Mutating a minibinder against a Jatropha curcas NAC transcription factor

The starting design is a 75-residue helical minibinder that rests its third and fourth helices against the β-strands and loops of a NAC transcription factor from Jatropha curcas. Every structure and outcome described here comes from computation, not from measurement.

Target sequence: MAGEVGYRFCPNDEELVNHFLKLKMLGHDDQVSRIPEIDVLTVEPWDIPSMMPNNSNDGVWYFFCRRNHNGQRLHRTTNVGFWKTIGKTLKIKDIATKQILVFYQNGANGRVRTNWIMHEYNPTFDFPVQSDYVLCKLRQMPEDNNL

Starting binder: MKEEFELILKEVKKIMKYYKDDPKKALKKIKKILEKNSDDDELLNEIIQIVSEFVEDNGLEDELIMILIDVFPDD

Predicted complex (target, then binder):
């Protein structure tokens, strides 16, 4: 167990939704404490890693966030840029959807695409009470010169 | 057009099955199918939907994201 050097917390989409998000929505916070809850309003992507209690160096960060103000999703606009969806919403079995977002930073020559990627997982079934959570997977991709 | 749509999805599934031992090559071939059909957003998203598990299972999420950026340009 501890002898598996290099093993990382890498749940797939189904595990994220069917285990972590579902239990979080059902109020079983202690069973999903590996994924922290953070109150993210207008935060730059490069600031999110330092807000995580288990700051990993593998370039992937997971967190729960309450569904945003006004019932949509994470605040799309930040002080210096914005998150933009690519493609359409993907289905994760019958229990959630996933959106993939790329962060763009405002620059002198207009918008500049960054290497910050967010996967936003939204449940598709109503839970009777607790709260309306989104699961977020933040990732910083290796730099790419095909621009 | 739904018949052509289904034939393309079937070809994507065949590629994933045939190249299961060389998933980077499978994804490269699927990229070409996405590029050829870049005007059909519904088809593109269905292809991406069916390859997503294959991509996760083979650790190719970064490669898929780069393909999505190329195929769905915002500007």
């Amino acid at each position: 167990m501890a002898g598996e050097v290099g093993y990382r917390f890498c749940p797939n989409d189904e595990e994220l939704v069917n285990h972590f998000l579902k239990l979080k929505m059902l109020g079983h916070d202690d069973q999903v404490s590996r994924i922290p809850e953070i109150d993210v309003l207008t935060v730059e992507p490069w600031d999110i890693p330092s807000m995580m209690p288990n700051n990993s160096n593998d370039g992937v960060w997971y967190f729960f966030c309450r569904r945003n103000h006004n019932g949509q999703r994470l605040h799309r606009t930040t002080n210096v840029g914005f998150w933009k969806t690519i493609g359409k919403t993907l289905k994760i079995k019958d229990i959630a959807t996933k959106q993939i977002l790329v962060f763009y930073q405002n620059g002198a020559n207009g918008r500049v695409r960054t290497n910050w990627i967010m996967h936003e997982y939204n449940p598709t079934f109503d839970f009777p009470v607790q709260s309306d959570y989104v699961l977020c997977k933040l990732r910083q991709m290796p730099e790419d010169n095909n621009l | 057009m739904k018949e052509e749509f289904e034939l393309i999805l079937k070809e994507v599934k065949k590629i994933m099955k045939y190249y299961k031992d060389d998933p980077k090559k499978a994804l490269k071939k699927i990229k070409k199918i996405l590029e050829k059909n870049s005007d059909d957003d519904e088809l593109l998203n269905e292809i991406i939907q069916i390859v997503s598990e294959f991509v996760e299972d083979n650790g190719l999420e970064d490669e898929l994201i780069m393909i999505l950026i190329d195929v769905f340009p915002d500007d």

From binder helix 3, Asn45, Ile48 and Gln49 meet the target's Lys88, Leu90 and Lys91, while Glu56 lies by its Asn12 and Asp13. From helix 4, Ile65, Leu68 and Ile69 cover a largely nonpolar target patch that includes Ile86, Val102, Ile117 and Met141, and Asp62 forms a salt bridge with the target's Arg139. This design is the current lead at the outset. All mutations are in the binder.

The first variant, I65E, puts a carboxylate where isoleucine packs against the target's Ile117 and Met141. It is predicted to destabilize the complex severely. No reliable binding pose emerges, perhaps because a charge is costly to bury among nonpolar groups.

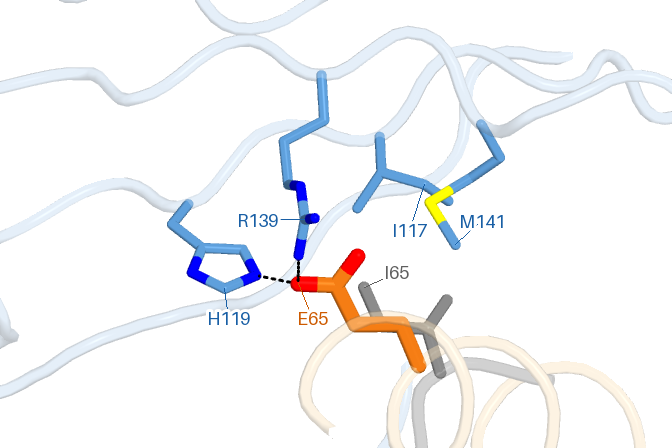
I65E beside target Ile117, His119, Arg139 and Met141, with the old side chain gray, the new one orange and target residues blue. Throughout, dashed lines are the polar contacts of just the one model drawn; a bond that most other predictions lack is treated as absent in the text.

I65L offers the same two target residues an isomer of isoleucine. Computed binding goes down sharply, and the binder's placement becomes uncertain. Leucine is just as greasy but branches one carbon farther out, so shape probably matters here as well as hydrophobicity.

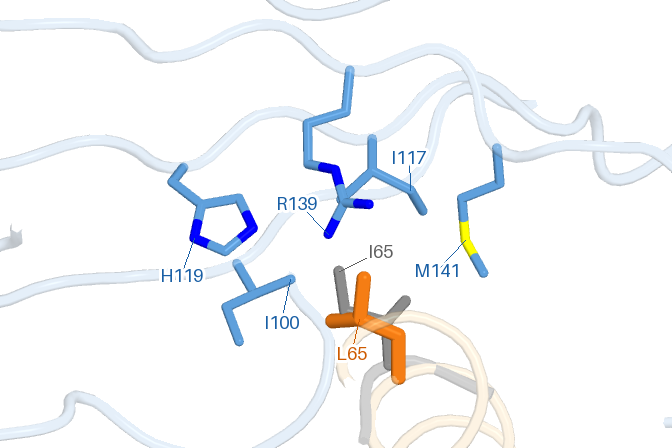
I65L with target Ile100, Ile117, His119, Arg139 and Met141.

I65K brings a long, positive side chain to that contact with Ile117 and Met141. The variant badly underperforms in silico and has no dependable pose. Lysine's flexible stem presumably cannot copy isoleucine's compact packing, and its charge needs solvation.

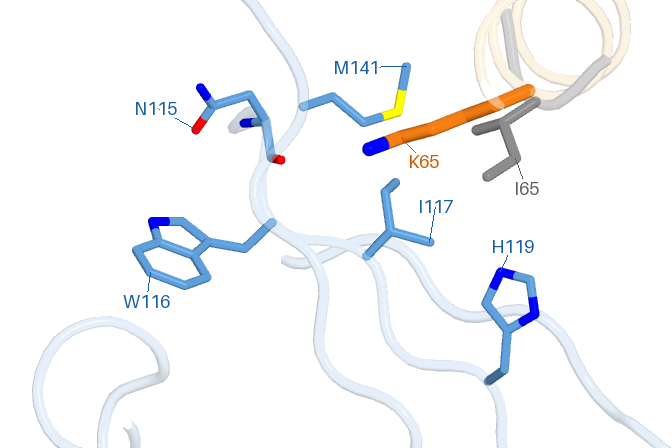
I65K, overlaid on the lead's pose, with target Asn115, Trp116, Ile117, His119 and Met141.

M66F replaces a helix 4 methionine that only grazes the target's Arg113, Met141 and Asn146. Computed binding is essentially unchanged. The ring does pack against Met141, but a contact at the rim seems to add little, and the lead keeps methionine.

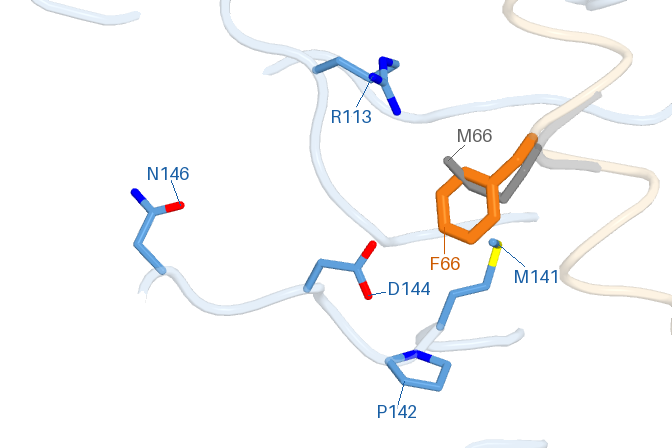
M66F with target Arg113, Met141, Pro142, Asp144 and Asn146.

The next variant combines Q49E and L68I. Gln49 lies against the target's Lys91 and hydrogen-bonds to its backbone, while Leu68 touches the target's Ile86. The pair is expected to reduce affinity greatly, and no trustworthy pose is found. Glutamate cannot donate a hydrogen bond as glutamine can, and isoleucine changes the branching, but either mutation could be responsible.

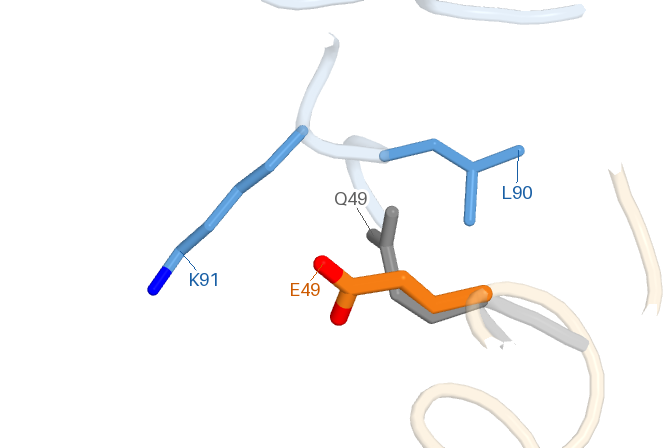
Q49E, overlaid on the lead's pose, with target Leu90 and Lys91.

I65Y sets an aromatic ring where isoleucine meets the target's Ile117 and Met141. This is computed to be highly unfavorable. With no well-defined pose to inspect, a reasonable guess is that the broad, flat ring fits poorly in space suited to isoleucine.

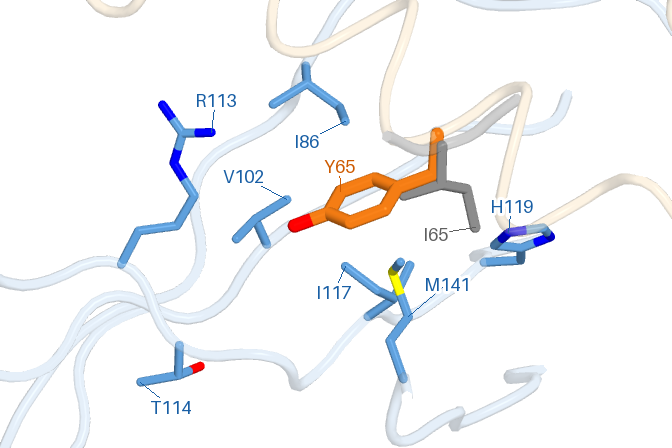
I65Y with target Ile86, Val102, Arg113, Thr114, Ile117, His119 and Met141.

N45H and S52Q both alter helix 3, where Asn45 leans on the target's Lys88 and Ser52 makes no lasting contact. Together they are predicted to stabilize the complex, and the variant becomes the current lead. His45 touches Leu90 on the target as well as Lys88, while Gln52 also packs against Leu90 and hydrogen-bonds to the target's Lys98. The larger side chains seem to reach surface that the smaller ones miss, though their separate contributions are unknown.

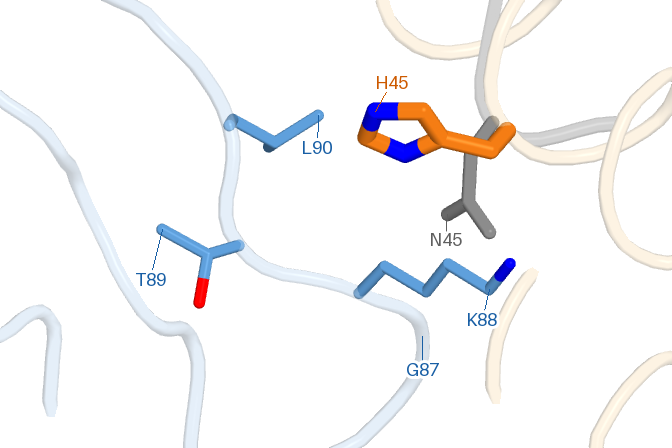
N45H with target Gly87, Lys88, Thr89 and Leu90.

Q49M comes paired with I65V. In the current lead, Gln49 contacts the target's Leu90 and Lys91 and keeps its backbone hydrogen bond, and Ile65 still meets Ile117 and Met141. Computed binding drops steeply, leaving no credible pose. Methionine lacks the amide and valine is one carbon short, and either loss might suffice.

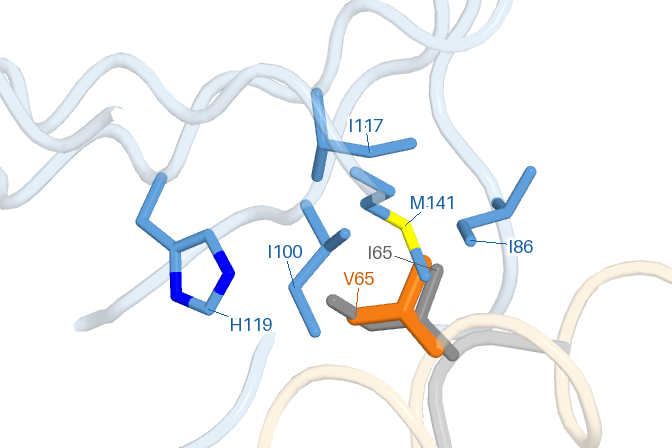
I65V with target Ile86, Ile100, Ile117, His119 and Met141.

I69V trims a helix 4 residue that rests on the target's Val102 and Arg113. It is predicted to destabilize the complex strongly. Val69 retains only Arg113. Elsewhere, binder Gln49 loses the target's Leu90, and binder Asp74 loses a salt bridge to the target's Lys84. Valine appears too short to reach Val102, which may unsettle the wider interface.

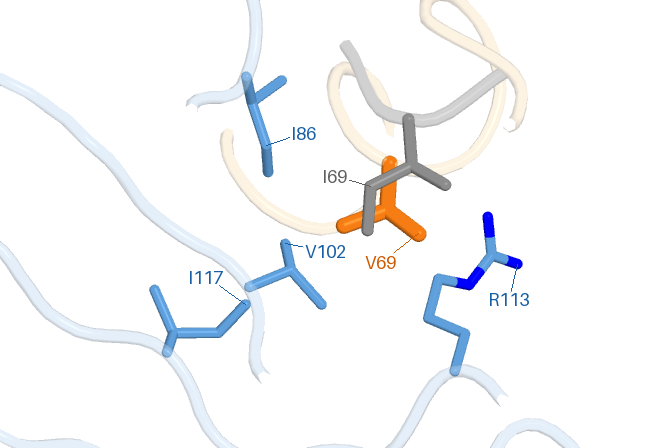
I69V with target Ile86, Val102, Arg113 and Ile117.

D62W swaps a large aromatic group for the aspartate that pairs with the target's Arg139 and touches Met141. The variant underperforms in silico. Trp62 packs against the target's Asn115, Ile117 and Met141, but the salt bridge is gone. Binder residues 65 and 69 gain the target's Ile100 and Ile86 respectively, while 65 and 66 lose Met141 and 49 loses Leu90. The rearranged packing apparently does not repay the lost charge pair.

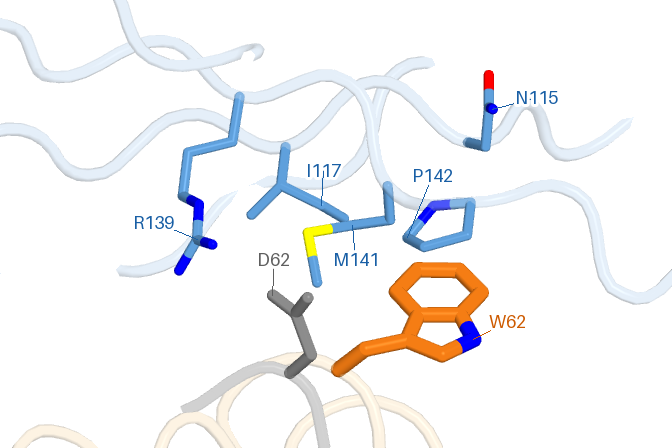
D62W with target Asn115, Ile117, Arg139, Met141 and Pro142.

L7I and K36E alter helices 1 and 2, at positions with no persistent target contact. Expected affinity stays about level, and neither is kept. The new side chains also stay clear of the target, which likely explains the indifference.

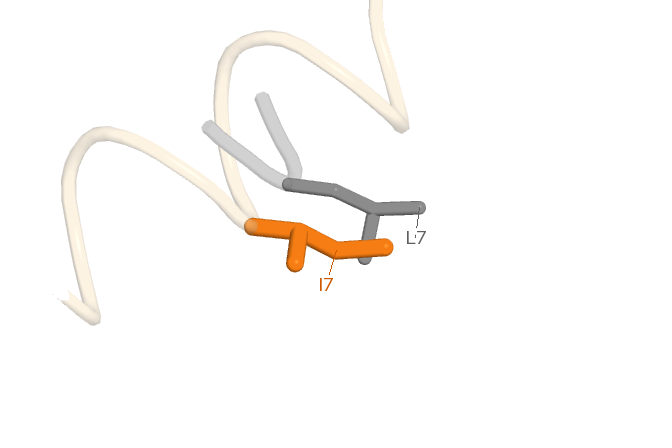
L7I, with no target residue near enough to draw.

I69L moves the branch point of the side chain that contacts the target's Val102 and Arg113. This is expected to enhance affinity, and it joins the current lead. Leu69 keeps both partners and adds the target's Ile86, which binder Leu68 largely gives up. The salt bridge to the target's Lys84 passes from binder Asp74 to Asp75. Considered alongside valine, leucine suggests that this site rewards nonpolar bulk farther from the backbone.

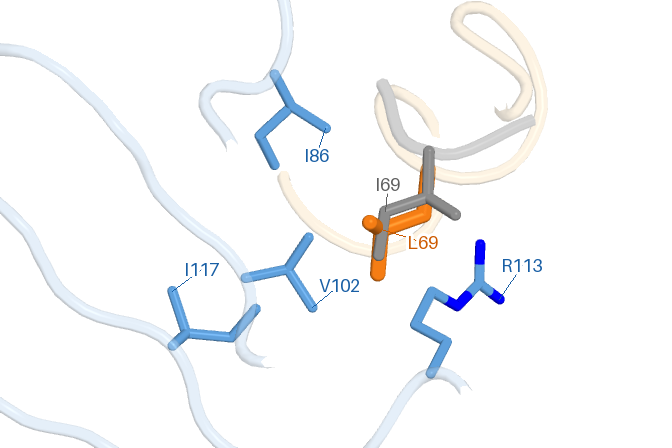
I69L with target Ile86, Val102, Arg113 and Ile117.

Q49I, on its own, replaces the glutamine that lies along the target's Leu90 and Lys91 and bonds to the Lys91 backbone. It is computed to be very unfavorable, and the binder finds no settled position. Isoleucine cannot form that side-chain hydrogen bond. Glutamate and methionine also lack the amide, so all the replacements are consistent with a need for it.

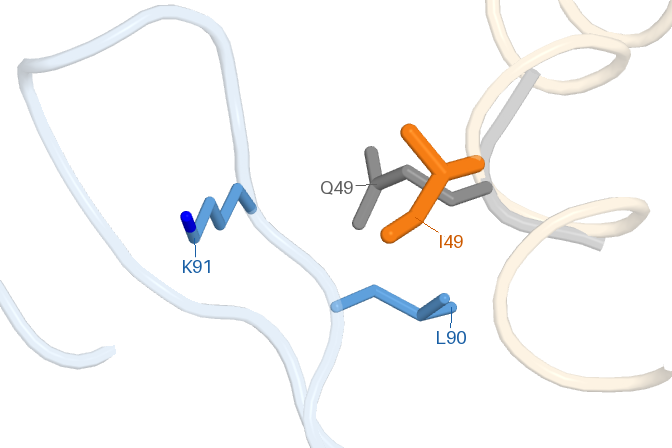
Q49I, overlaid on the lead's pose, with target Leu90 and Lys91.

D75E lengthens the binder's C-terminal residue, which forms a salt bridge with the target's Lys84. Computed binding hardly moves, so aspartate stays. Glu75 trades the bridge for a hydrogen bond through the backbone to the target's Arg111. Such exposed contacts at a chain end are probably interchangeable.

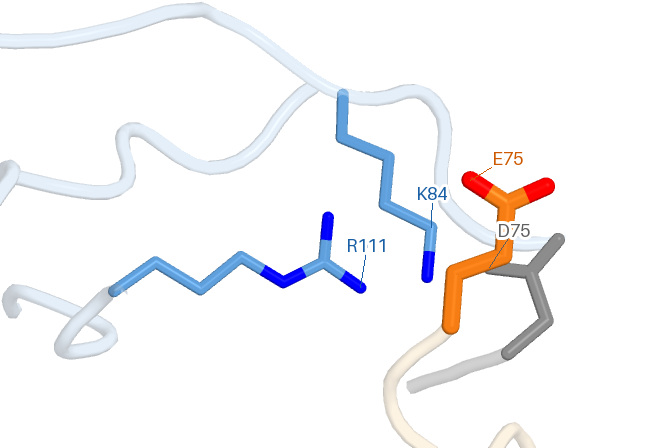
D75E with target Lys84 and Arg111.

L68M and F72Y come together. Leu68 now only brushes the target's Ile86 and Ile100, and Phe72, in the loop after helix 4, sits on the target's Gly87. The variant outperforms the current lead in silico and takes its place. Met68 packs against both isoleucines, and Tyr72 covers Ile86 as well as Gly87. Fuller coverage of this nonpolar patch is a plausible cause, but neither mutation can be credited alone.

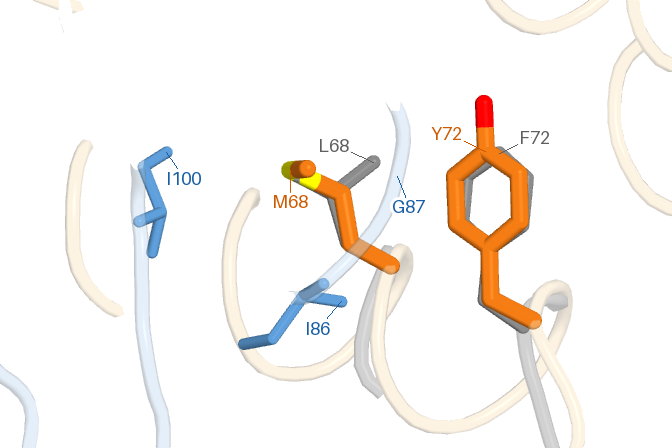
F72Y and L68M with target Ile86, Gly87 and Ile100.

D75N neutralizes the terminal side chain, which in this lead makes only glancing contact with the target's Lys84 and Arg111. The change is computed to be neutral and is not carried forward. Asn75 forms hydrogen bonds involving the backbone with both residues, again suggesting that side-chain identity matters little here.

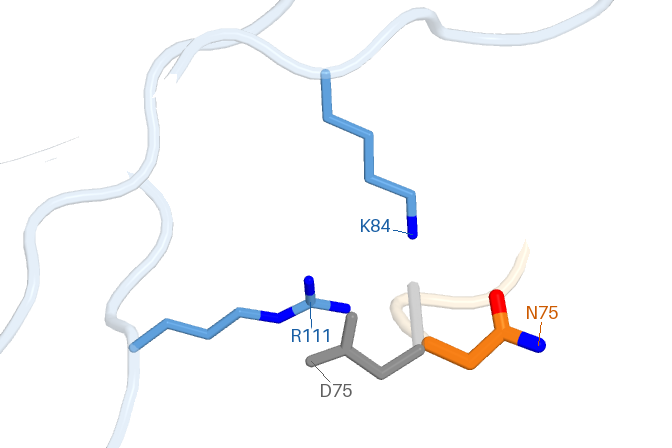
D75N with target Lys84 and Arg111.

Another variant joins E56D with I65E. Glu56 touches the target's Asn12 and Asp13, bonding to the Asp13 backbone despite their like charges, and Ile65 packs against Ile117 and Met141. The pair is expected to reduce affinity, so the lead stands. Asp56 preserves the glutamate's contacts. Glu65 turns to other target residues, touching Ile100, hydrogen-bonding to His119 and pairing with Arg139. Binder Glu61 gains a salt bridge to the target's Lys137 but nears its negative Asp13, and binder His45 loses Leu90. The new polar bonds may not make up for isoleucine's packing. Unlike I65E alone, this variant has a defined pose, but both the lead and position 56 differ, so the reason is unclear.

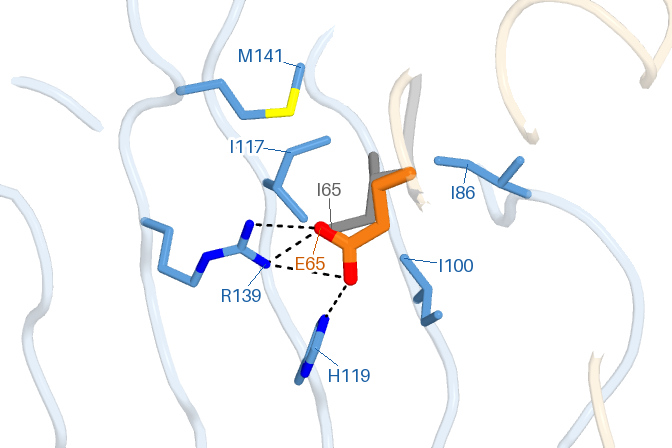
I65E with target Ile86, Ile100, Ile117, His119, Arg139 and Met141.

The best design overall carries N45H, S52Q, L68M, I69L and F72Y. It far outperforms the starting design in silico, and its interface is predicted with confidence.

Final binder: MKEEFELILKEVKKIMKYYKDDPKKALKKIKKILEKNSDDDELLHEIIQIVQEFVEDNGLEDELIMIMLDVYPDD

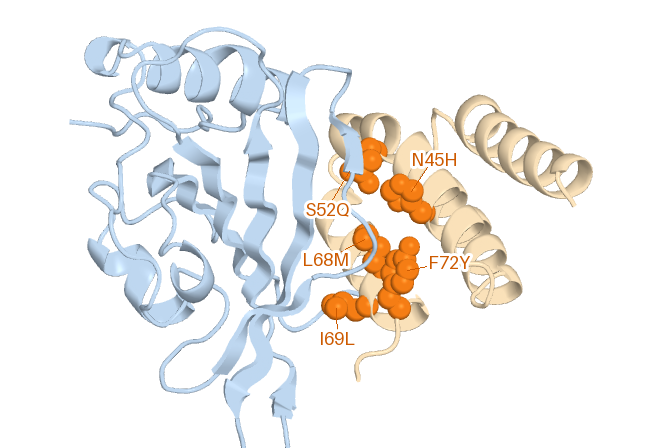
The final complex, with the target pale blue, the binder pale orange and side chains that differ from the start as orange spheres.

Against this target, the predictions favor closely fitted nonpolar side chains on binder helix 4: isoleucine at 65 for the target's Ile117 and Met141, and leucine at 69 for its Ile86, Val102 and Arg113. Met68 with Tyr72 extends that cover over the target's Ile86, Gly87 and Ile100. On helix 3 they favor glutamine at 49 for the target's Lys91 backbone, and the His45 and Gln52 pair around its Leu90 and Lys98. Aspartate at 62 supplies a charge partner for the target's Arg139.

The predictions argue against charge, aromatic bulk or even altered branching at binder position 65, a shorter side chain at 69, losing the amide at 49, and tryptophan at 62. The mutations tried at binder positions 7, 36, 66 and 75 make little computed difference.